The starting design is a nanobody modeled against a DUF3795 domain-containing protein from a Candidatus Acetothermia bacterium.

Target: MDARAHVQRGPGNVRGLTQDPCNLCGKKGERRCPALDRWICSTCCGKERGRTIRCLPDCPYLLEAEARWRERRSRELQEAWAAWEKKNPELPWSYIWALGEILATFLHKNFATDAEVEQALSDLDQALSPIVIISAAPSPLGKTLSAALVPLVREGKADGEKLRQAARALGEWLSSWRIPEDNRRFVRALLGTFPPQKEEPSLIIRP

Starting nanobody: QVQLQESGGGLVQPGGSLRLSCAASGTSGRTATMGWYRQAPGKERELVASITFFGVTKYAESVEGRFTISRDNVKNTLYLQMNSLKPEDTAMYYCRDFYSNSWGQGTQVTVSS

In silico complex, binder last:
Amino acid sequence: MDARAHVQRGPGNVRGLTQDPCNLCGKKGERRCPALDRWICSTCCGKERGRTIRCLPDCPYLLEAEARWRERRSRELQEAWAAWEKKNPELPWSYIWALGEILATFLHKNFATDAEVEQALSDLDQALSPIVIISAAPSPLGKTLSAALVPLVREGKADGEKLRQAARALGEWLSSWRIPEDNRRFVRALLGTFPPQKEEPSLIIRP
Amino acid sequence: QVQLQESGGGLVQPGGSLRLSCAASGTSGRTATMGWYRQAPGKERELVASITFFGVTKYAESVEGRFTISRDNVKNTLYLQMNSLKPEDTAMYYCRDFYSNSWGQGTQVTVSS
């Protein structure tokens, strides 16, 4: 006998209204995860973000959960970067800031963790190397970042060595900034520091 | 807080040229995407052109090929070279730093025969 047929009747017994079990832990399901297309509880949603769940960047549950954290992380980042700049005034700070802006642009459209951003910065440094380096294939975020920035260096619009220095410095600093409890600490900070810009109609990009 | 000051506006005949400048000061050394906006009487403020720190530019379709945005990251100055000016380019022009959401006071451009 089909269990679905039995639970399709009566208001108090209709399955799937609000209480399908969490696909990850079996407790009460509270939301339908857009990335998994399954019911999950709020605890598993938060805990598995960036681990077993590749959240959609526009997921309403992700955005709601991150709203206060993005603001808080942004303040923490700006304070930490001010202290870092004071101790290291020789670093190319305009390049570091601009690199953060570009990362945020991609991170608003592509879900990523702090580890993935750290890898993308390493991928960019390698892509800008004046010598051929044989290494593992770059990550998807690293490919995207390099595709945006390497042509600007080749066209003389950006100083390649300053950009490499910025990528290395930020990657090393980011490694120390990460905490196990929040695998998106830096990502949230960037998203709060560089919120999405309203898209303007009829803009023409000129290389 | 970034502070922005525009200059270079004025009265010019159709087909003429002007160069707008925008000096940025304040929390200096940190530059983000910047842009020029304009607002004609009775119209909403519209983006004319934008430029990233690395020089990637975008233009409104109405000004493509006539206007050129540029920046000098050493002087912290944003420019708009406006050529082949038309009466419909008449507006108050504003400089903006996108992420501090700072605006200048504006400079008037009037294209009139």

Numbering is sequential along each chain, with no antibody scheme applied. The nanobody's F53 and F54, in CDR2, lie on a helical surface of the target around Y95 and A98. Its T57 and Y59 pair backbone to backbone with the target's R206 and I204, while CDR1 and CDR3 flank the target's E101. All structures and effects on binding here are computed, and none has been tested experimentally.

## Positions 32, 98 and 99

We want a binder at least as good as the starting design. Does A32→V/F98→V/Y99→W clear that bar? Yes, it is predicted to surpass it. In CDR1, alanine reaches only the target's E101, whereas valine also meets W97 and A98. In CDR3, W99 adds a hydrogen bond to the target's E101 and contact with P195, and V98 retains target Q197. Fuller packing may explain the gain, though no mutation is isolated. This candidate becomes the working design.

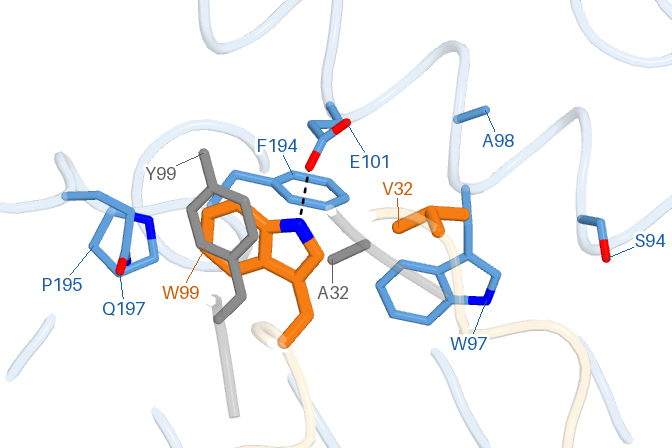
Y99→W and A32→V near target W97, E101 and F194, with old side chains gray, new ones orange and target residues blue. Only one of the repeated predictions is pictured each time, with dashes for its possible hydrogen bonds; the text goes by what most predictions agree on, which may be fewer bonds.

## Positions 30, 54 and 58

What happens to affinity with R30→F/F54→Y/K58→S? Predicted affinity falls sharply, so the working design stays. F54 fills a hydrophobic pocket formed by the target's Y95, A98, I102, L149, L152 and A158. Tyrosine keeps only I102 and hydrogen-bonds to target T105, perhaps because its hydroxyl suits the pocket poorly. The nanobody sits differently, with position 30 leaving target W97 and position 58 leaving I205.

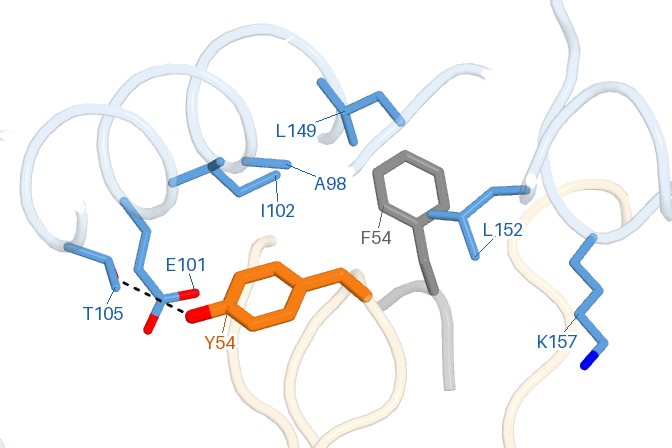
F54→Y beside target I102, T105 and L152.

## Positions 30, 55 and 59

Does R30→K/G55→K/Y59→I give better affinity than the working design? No, the prediction is about equal, and the mutations are not kept. K30 still rests on the target's W97, and K55 only grazes K157 and P207. I59 loses contact with target R206 but preserves the bond to I204, which uses backbone atoms rather than the side chain.

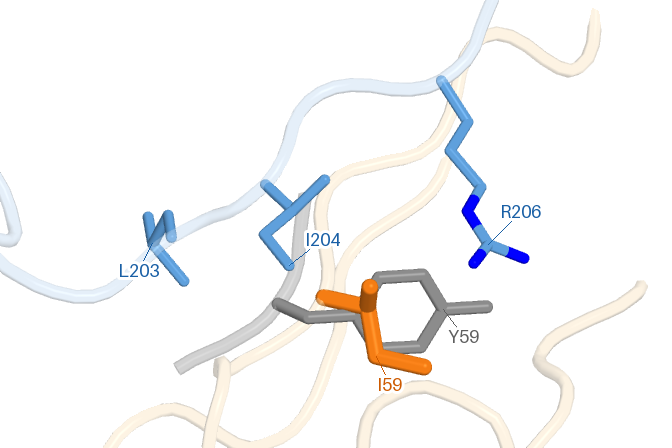
Y59→I beside target I204 and R206.

## Positions 58, 96 and 99

Does K58→L/R96→D/W99→K leave affinity intact? No, modeled affinity drops steeply, and the candidate is discarded. Lysine at 99 keeps only the target's F194, losing the ring's contacts with E101, P195 and Q197. L58 leaves target I205, and D96 makes no steady contact. The nanobody shifts, breaking its backbone pairing with the target's I204 and R206.

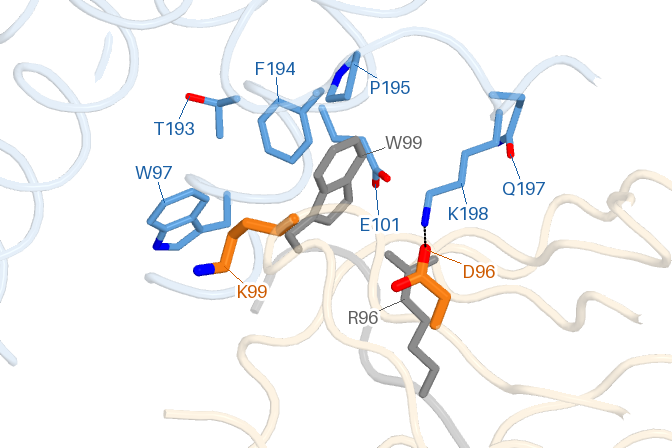
W99→K and R96→D near target E101, F194 and Q197.

## Positions 53, 56 and 99

Can F53→V/V56→E/W99→I be regarded as beneficial? No, it is predicted to be highly detrimental and is dropped. The model finds no reliable placement, so new contacts cannot be read. Losing the rings that cover target Y95 and F194 is a plausible cause, but the new charge at 56 could contribute.

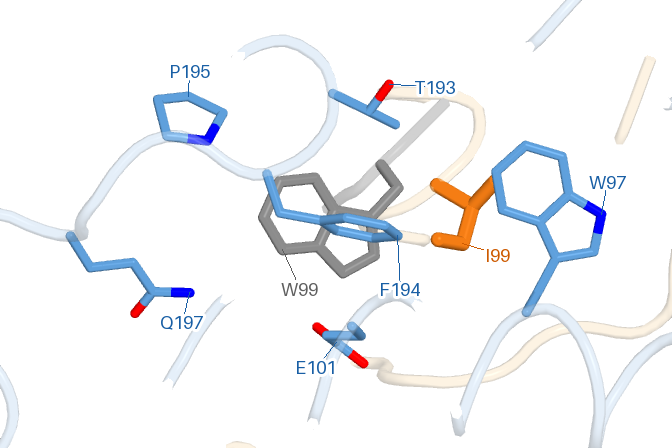
W99→I with target E101, F194 and P195.

## Positions 28, 53 and 101

Does S28→G/F53→Y/N101→T at least match the working design? Yes, it beats it in the prediction and takes its place. Y53 covers the target's S94, Y95 and A98 just as phenylalanine does, and neither G28 nor T101 makes steady contact. The nanobody's T33 regains a backbone hydrogen bond to target E101, while V32 trades target A98 for F194. These small changes do not clearly explain the gain.

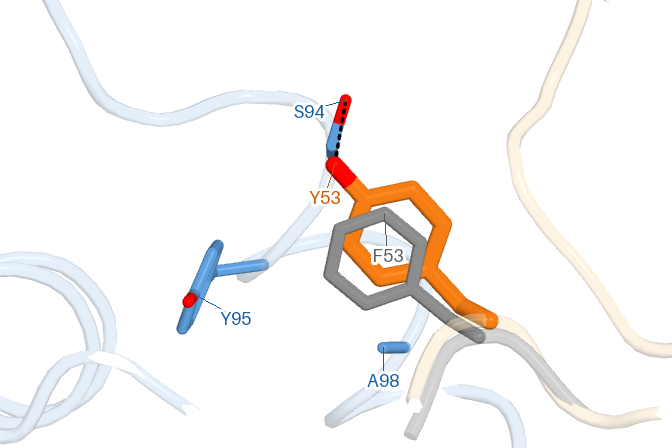
F53→Y against target S94, Y95 and A98.

## Positions 28, 29 and 99

How does affinity respond to G28→T/G29→S/W99→Y? Computed affinity rises, making this the working design. S29 rests on the target's W93, where glycine has no steady contact, and T28 stays clear. Y99 retains tryptophan's hydrogen bond to target E101 and its packing on F194, P195 and Q197, so either ring seems suitable. Replacing two glycines may also steady CDR1, although T33 loses its backbone bond again.

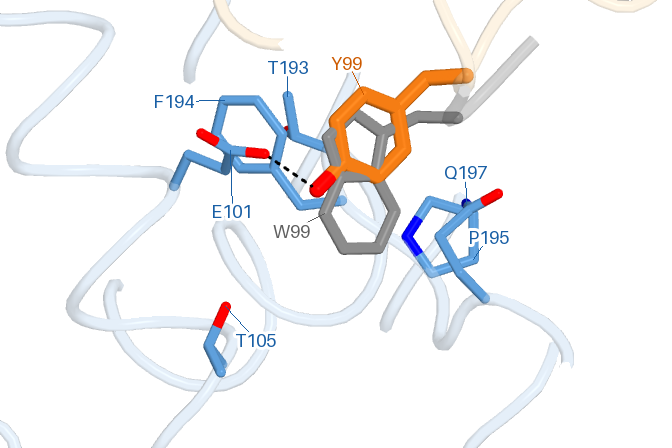
W99→Y among target E101, F194, P195 and Q197.

## Positions 32, 54 and 98

Does V32→L/F54→L/V98→I improve on the working design's affinity? No, predicted affinity is much poorer, and nothing is carried forward. L54 keeps the target's Y95, A98 and L149 but misses I102, L152 and A158, suggesting an underfilled pocket. L32 loses valine's hold on target W97 and A98. A new backbone hydrogen bond from I98 to target Q197 apparently cannot compensate.

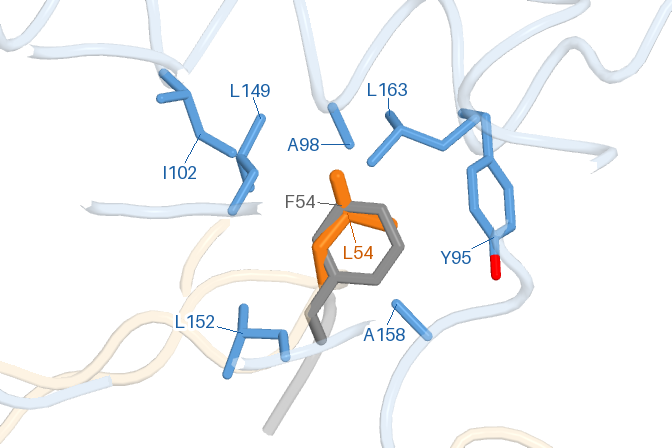
F54→L near target Y95, I102, L149 and L152.

## Positions 29, 57 and 59

Is affinity preserved with S29→N/T57→V/Y59→N? Yes, it is predicted to be about the same, and the working design stands. N29 adds a hydrogen bond to the target's E85. V57 loses threonine's side-chain bond to target R206, and N59 no longer packs there. Both backbone pairings survive, which probably explains the tolerance.

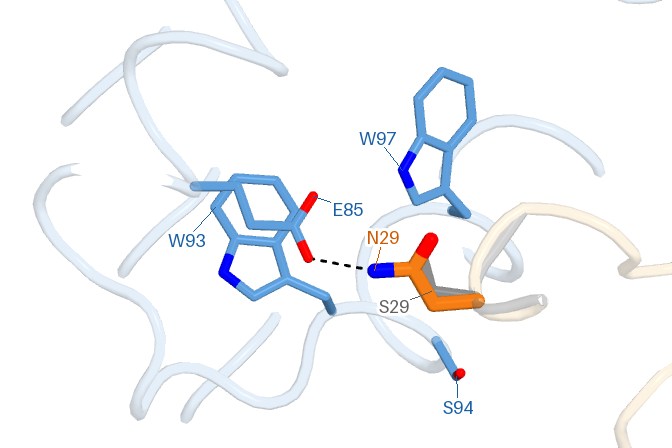
S29→N beside target E85 and W93.

## Positions 29, 53 and 55

Does S29→D/Y53→R/G55→S help engage the target? No, the model finds it detrimental, so it is set aside. D29 puts a negative charge near the target's E85, where repulsion is likely, and R53 loses the ring's contact with target Y95. Either could matter. S55, like glycine, merely brushes target K157.

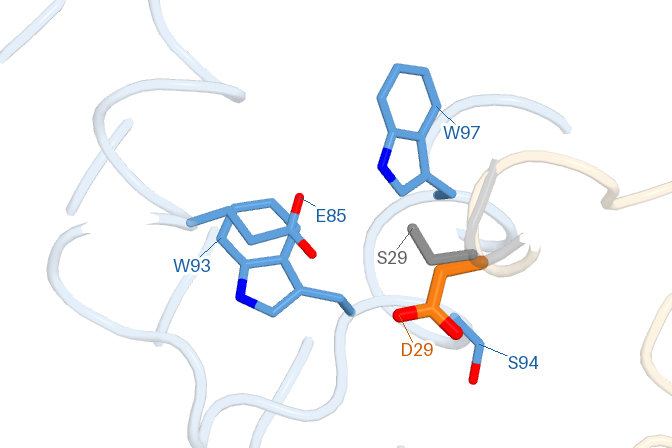
S29→D beside target E85, W93 and S94.

## Positions 54, 59 and 99

Does F54→W/Y59→I/Y99→D measure up to the working design? No, it is predicted to fall far short, with no dependable pose, and is discarded. I59 was tolerated earlier, so suspicion falls on the other two. Tryptophan may crowd the pocket, and aspartate replaces a ring with a negative charge near the target's E101.

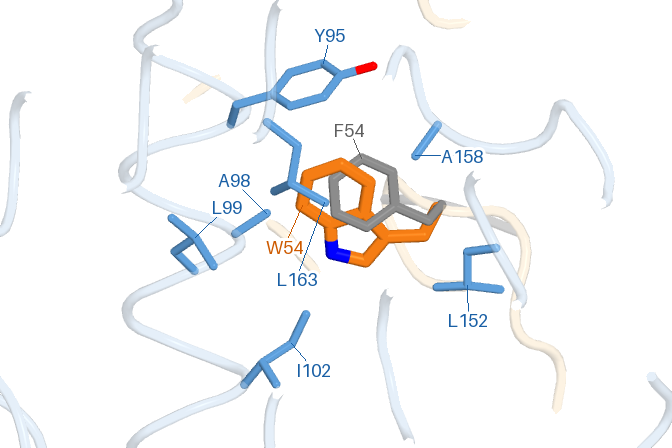
F54→W near target Y95, I102 and L152, with the variant overlaid on the earlier design's pose.

## Positions 32, 98 and 101

What does V32→L/V98→Y/T101→N do to affinity? Modeled affinity falls, so the working design remains. L32 keeps valine's contacts and adds the target's F194, Y98 stays on Q197, and N101 makes no steady contact. However, the nanobody's Y99 loses target E101 and its S29 loses W93. Larger side chains may displace these neighbors, at a cost that new hydrogen bonds elsewhere do not repay.

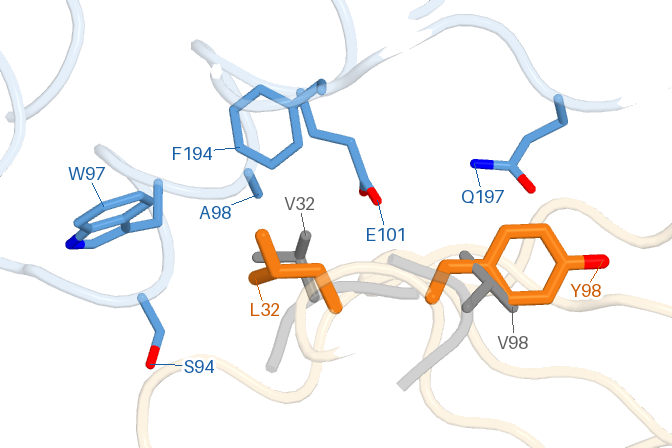
V32→L and V98→Y near target W97, E101, F194 and Q197.

## Positions 53, 54 and 59

Does Y53→R/F54→R/Y59→V bring better affinity? No, the expected affinity is far poorer, and the candidate is dropped. No trustworthy pose emerges. Both CDR2 rings on the helical surface become charged, and burying arginine among the target's I102, L149 and L152 is likely to be costly.

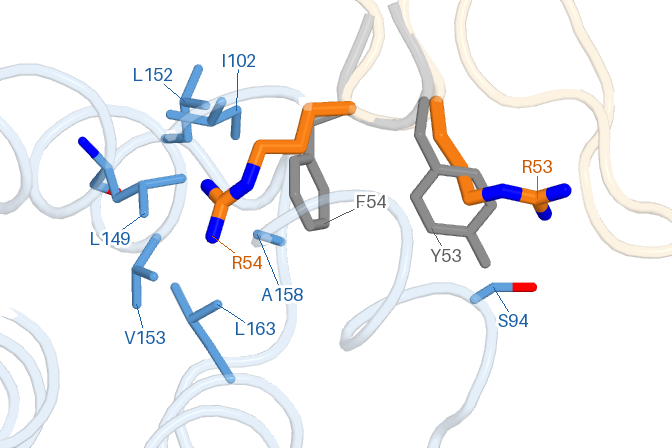
F54→R and Y53→R near target S94, I102 and L152, with the variant overlaid on the earlier design's pose.

## Positions 54, 59 and 99

Does affinity survive F54→Q/Y59→W/Y99→N? No, it drops heavily in the prediction, and the working design is unchanged. The model cannot place this candidate with confidence. Polar amides probably substitute poorly for the rings in the target's hydrophobic pocket and against its F194, while the effect of W59 cannot be separated.

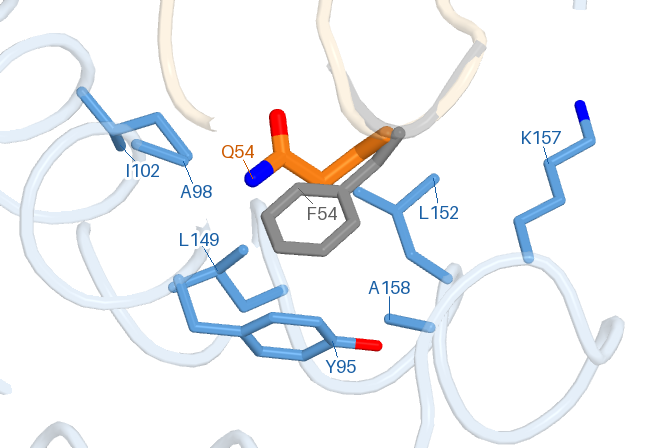
F54→Q near target Y95, I102 and L149, with the variant overlaid on the earlier design's pose.

## Positions 32, 53 and 98

Is V32→Y/Y53→M/V98→N good for binding? No, it is predicted to be very harmful and is not kept. With the pose uncertain, explanations are tentative. Tyrosine may be too large for valine's place against the target's W97, A98 and E101, and methionine offers no flat ring to target Y95.

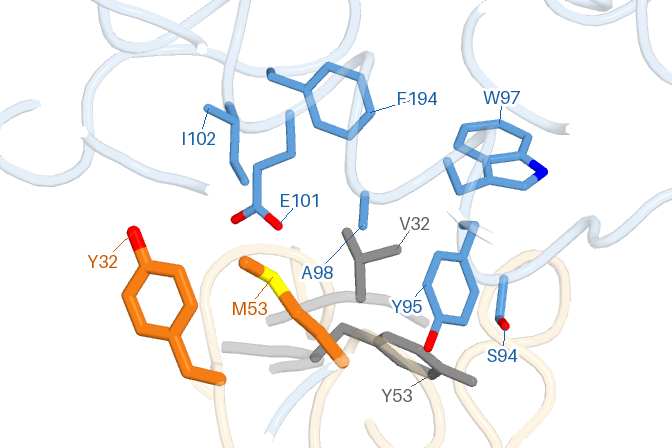
Y53→M and V32→Y near target Y95, W97 and A98.

## Positions 32, 56 and 99

Is V32→Y/V56→I/Y99→N at least as good as the working design? No, its predicted binding is far weaker, so it is set aside. Y32 and N99 each pack only on the target's F194. Both lose target E101, with position 32 also giving up W97 and A98, and position 99 giving up P195 and Q197. These losses seem to outweigh I56's firmer contact with target L152.

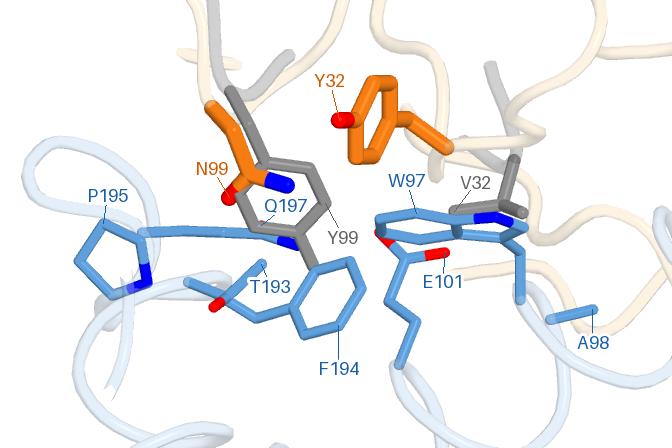
Y99→N and V32→Y near target W97, E101 and F194.

## Positions 29, 54 and 99

Where does affinity go with S29→Y/F54→L/Y99→V? Computed affinity plunges, no convincing pose appears, and the candidate is discarded. Leucine and valine are hydrophobic but smaller than the rings they replace, and valine cannot hydrogen-bond to the target's E101 through its side chain. The part played by Y29 is unclear.

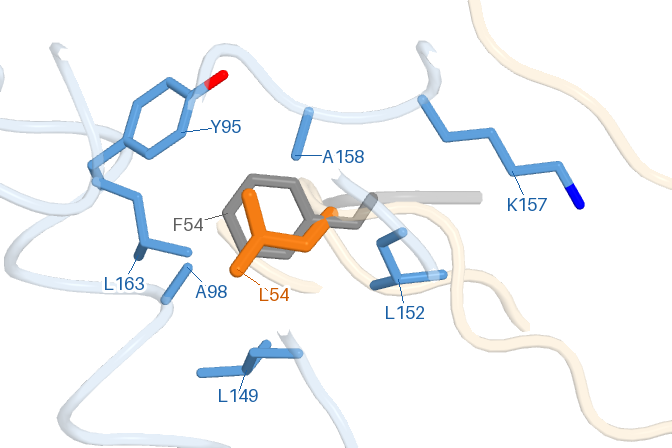
F54→L with target Y95, L149 and L152.

## Positions 54, 98 and 100

Does F54→L/V98→I/S100→G raise affinity above the working design's? No, predicted affinity is much lower, and the working design stays. L54 again misses the target's I102, L152 and A158. I98 remains on target Q197, and G100 has no steady contact. The pose shifts, and CDR1 loses target W93 and W97. Incomplete filling of the pocket is a likely contributor, though F54→L is never tested alone.

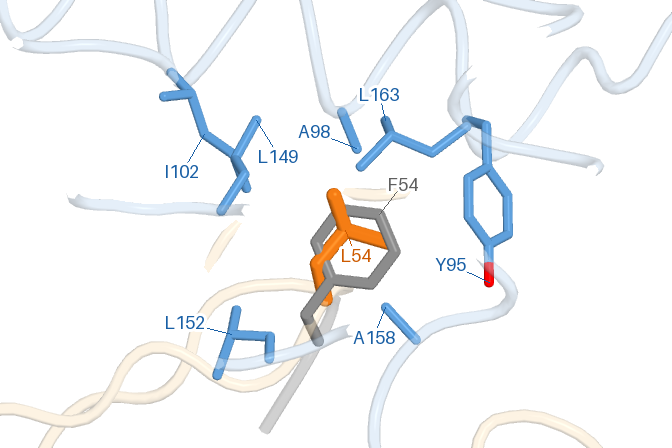
F54→L among target Y95, A98, I102 and L152.

## What the predictions favor

The best design overall carries S28→T/G29→S/A32→V/F53→Y/F98→V/N101→T relative to the start, with position 99 back at tyrosine. It is predicted to bind far better than the starting design, through a confidently modeled interface.

Final nanobody: QVQLQESGGGLVQPGGSLRLSCAASGTTSRTVTMGWYRQAPGKERELVASITYFGVTKYAESVEGRFTISRDNVKNTLYLQMNSLKPEDTAMYYCRDVYSTSWGQGTQVTVSS

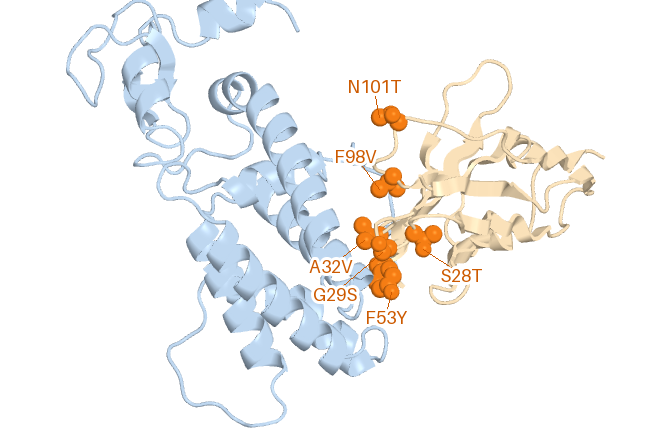
The whole final complex, with the target pale blue, the binder pale orange and side chains that differ from the start as orange spheres.

Because mutations come in groups, these preferences are inferences. The predictions favor phenylalanine at binder position 54, filling the target's pocket around I102, L149 and L152. Every candidate that replaces it fares far worse. At 99 they favor tyrosine or tryptophan, able to cover target F194 and hydrogen-bond to E101. Position 53 suits phenylalanine or tyrosine against target Y95, position 32 a compact valine against W97 and A98, and position 29 a small, uncharged polar residue against W93.

Binder positions 57 and 59 accept different side chains, provided their backbone pairing with the target's R206 and I204 holds. The predictions argue against losing the rings at 53, 54 or 99, adding bulk at 32, or placing negative charge near the target's E85 or E101.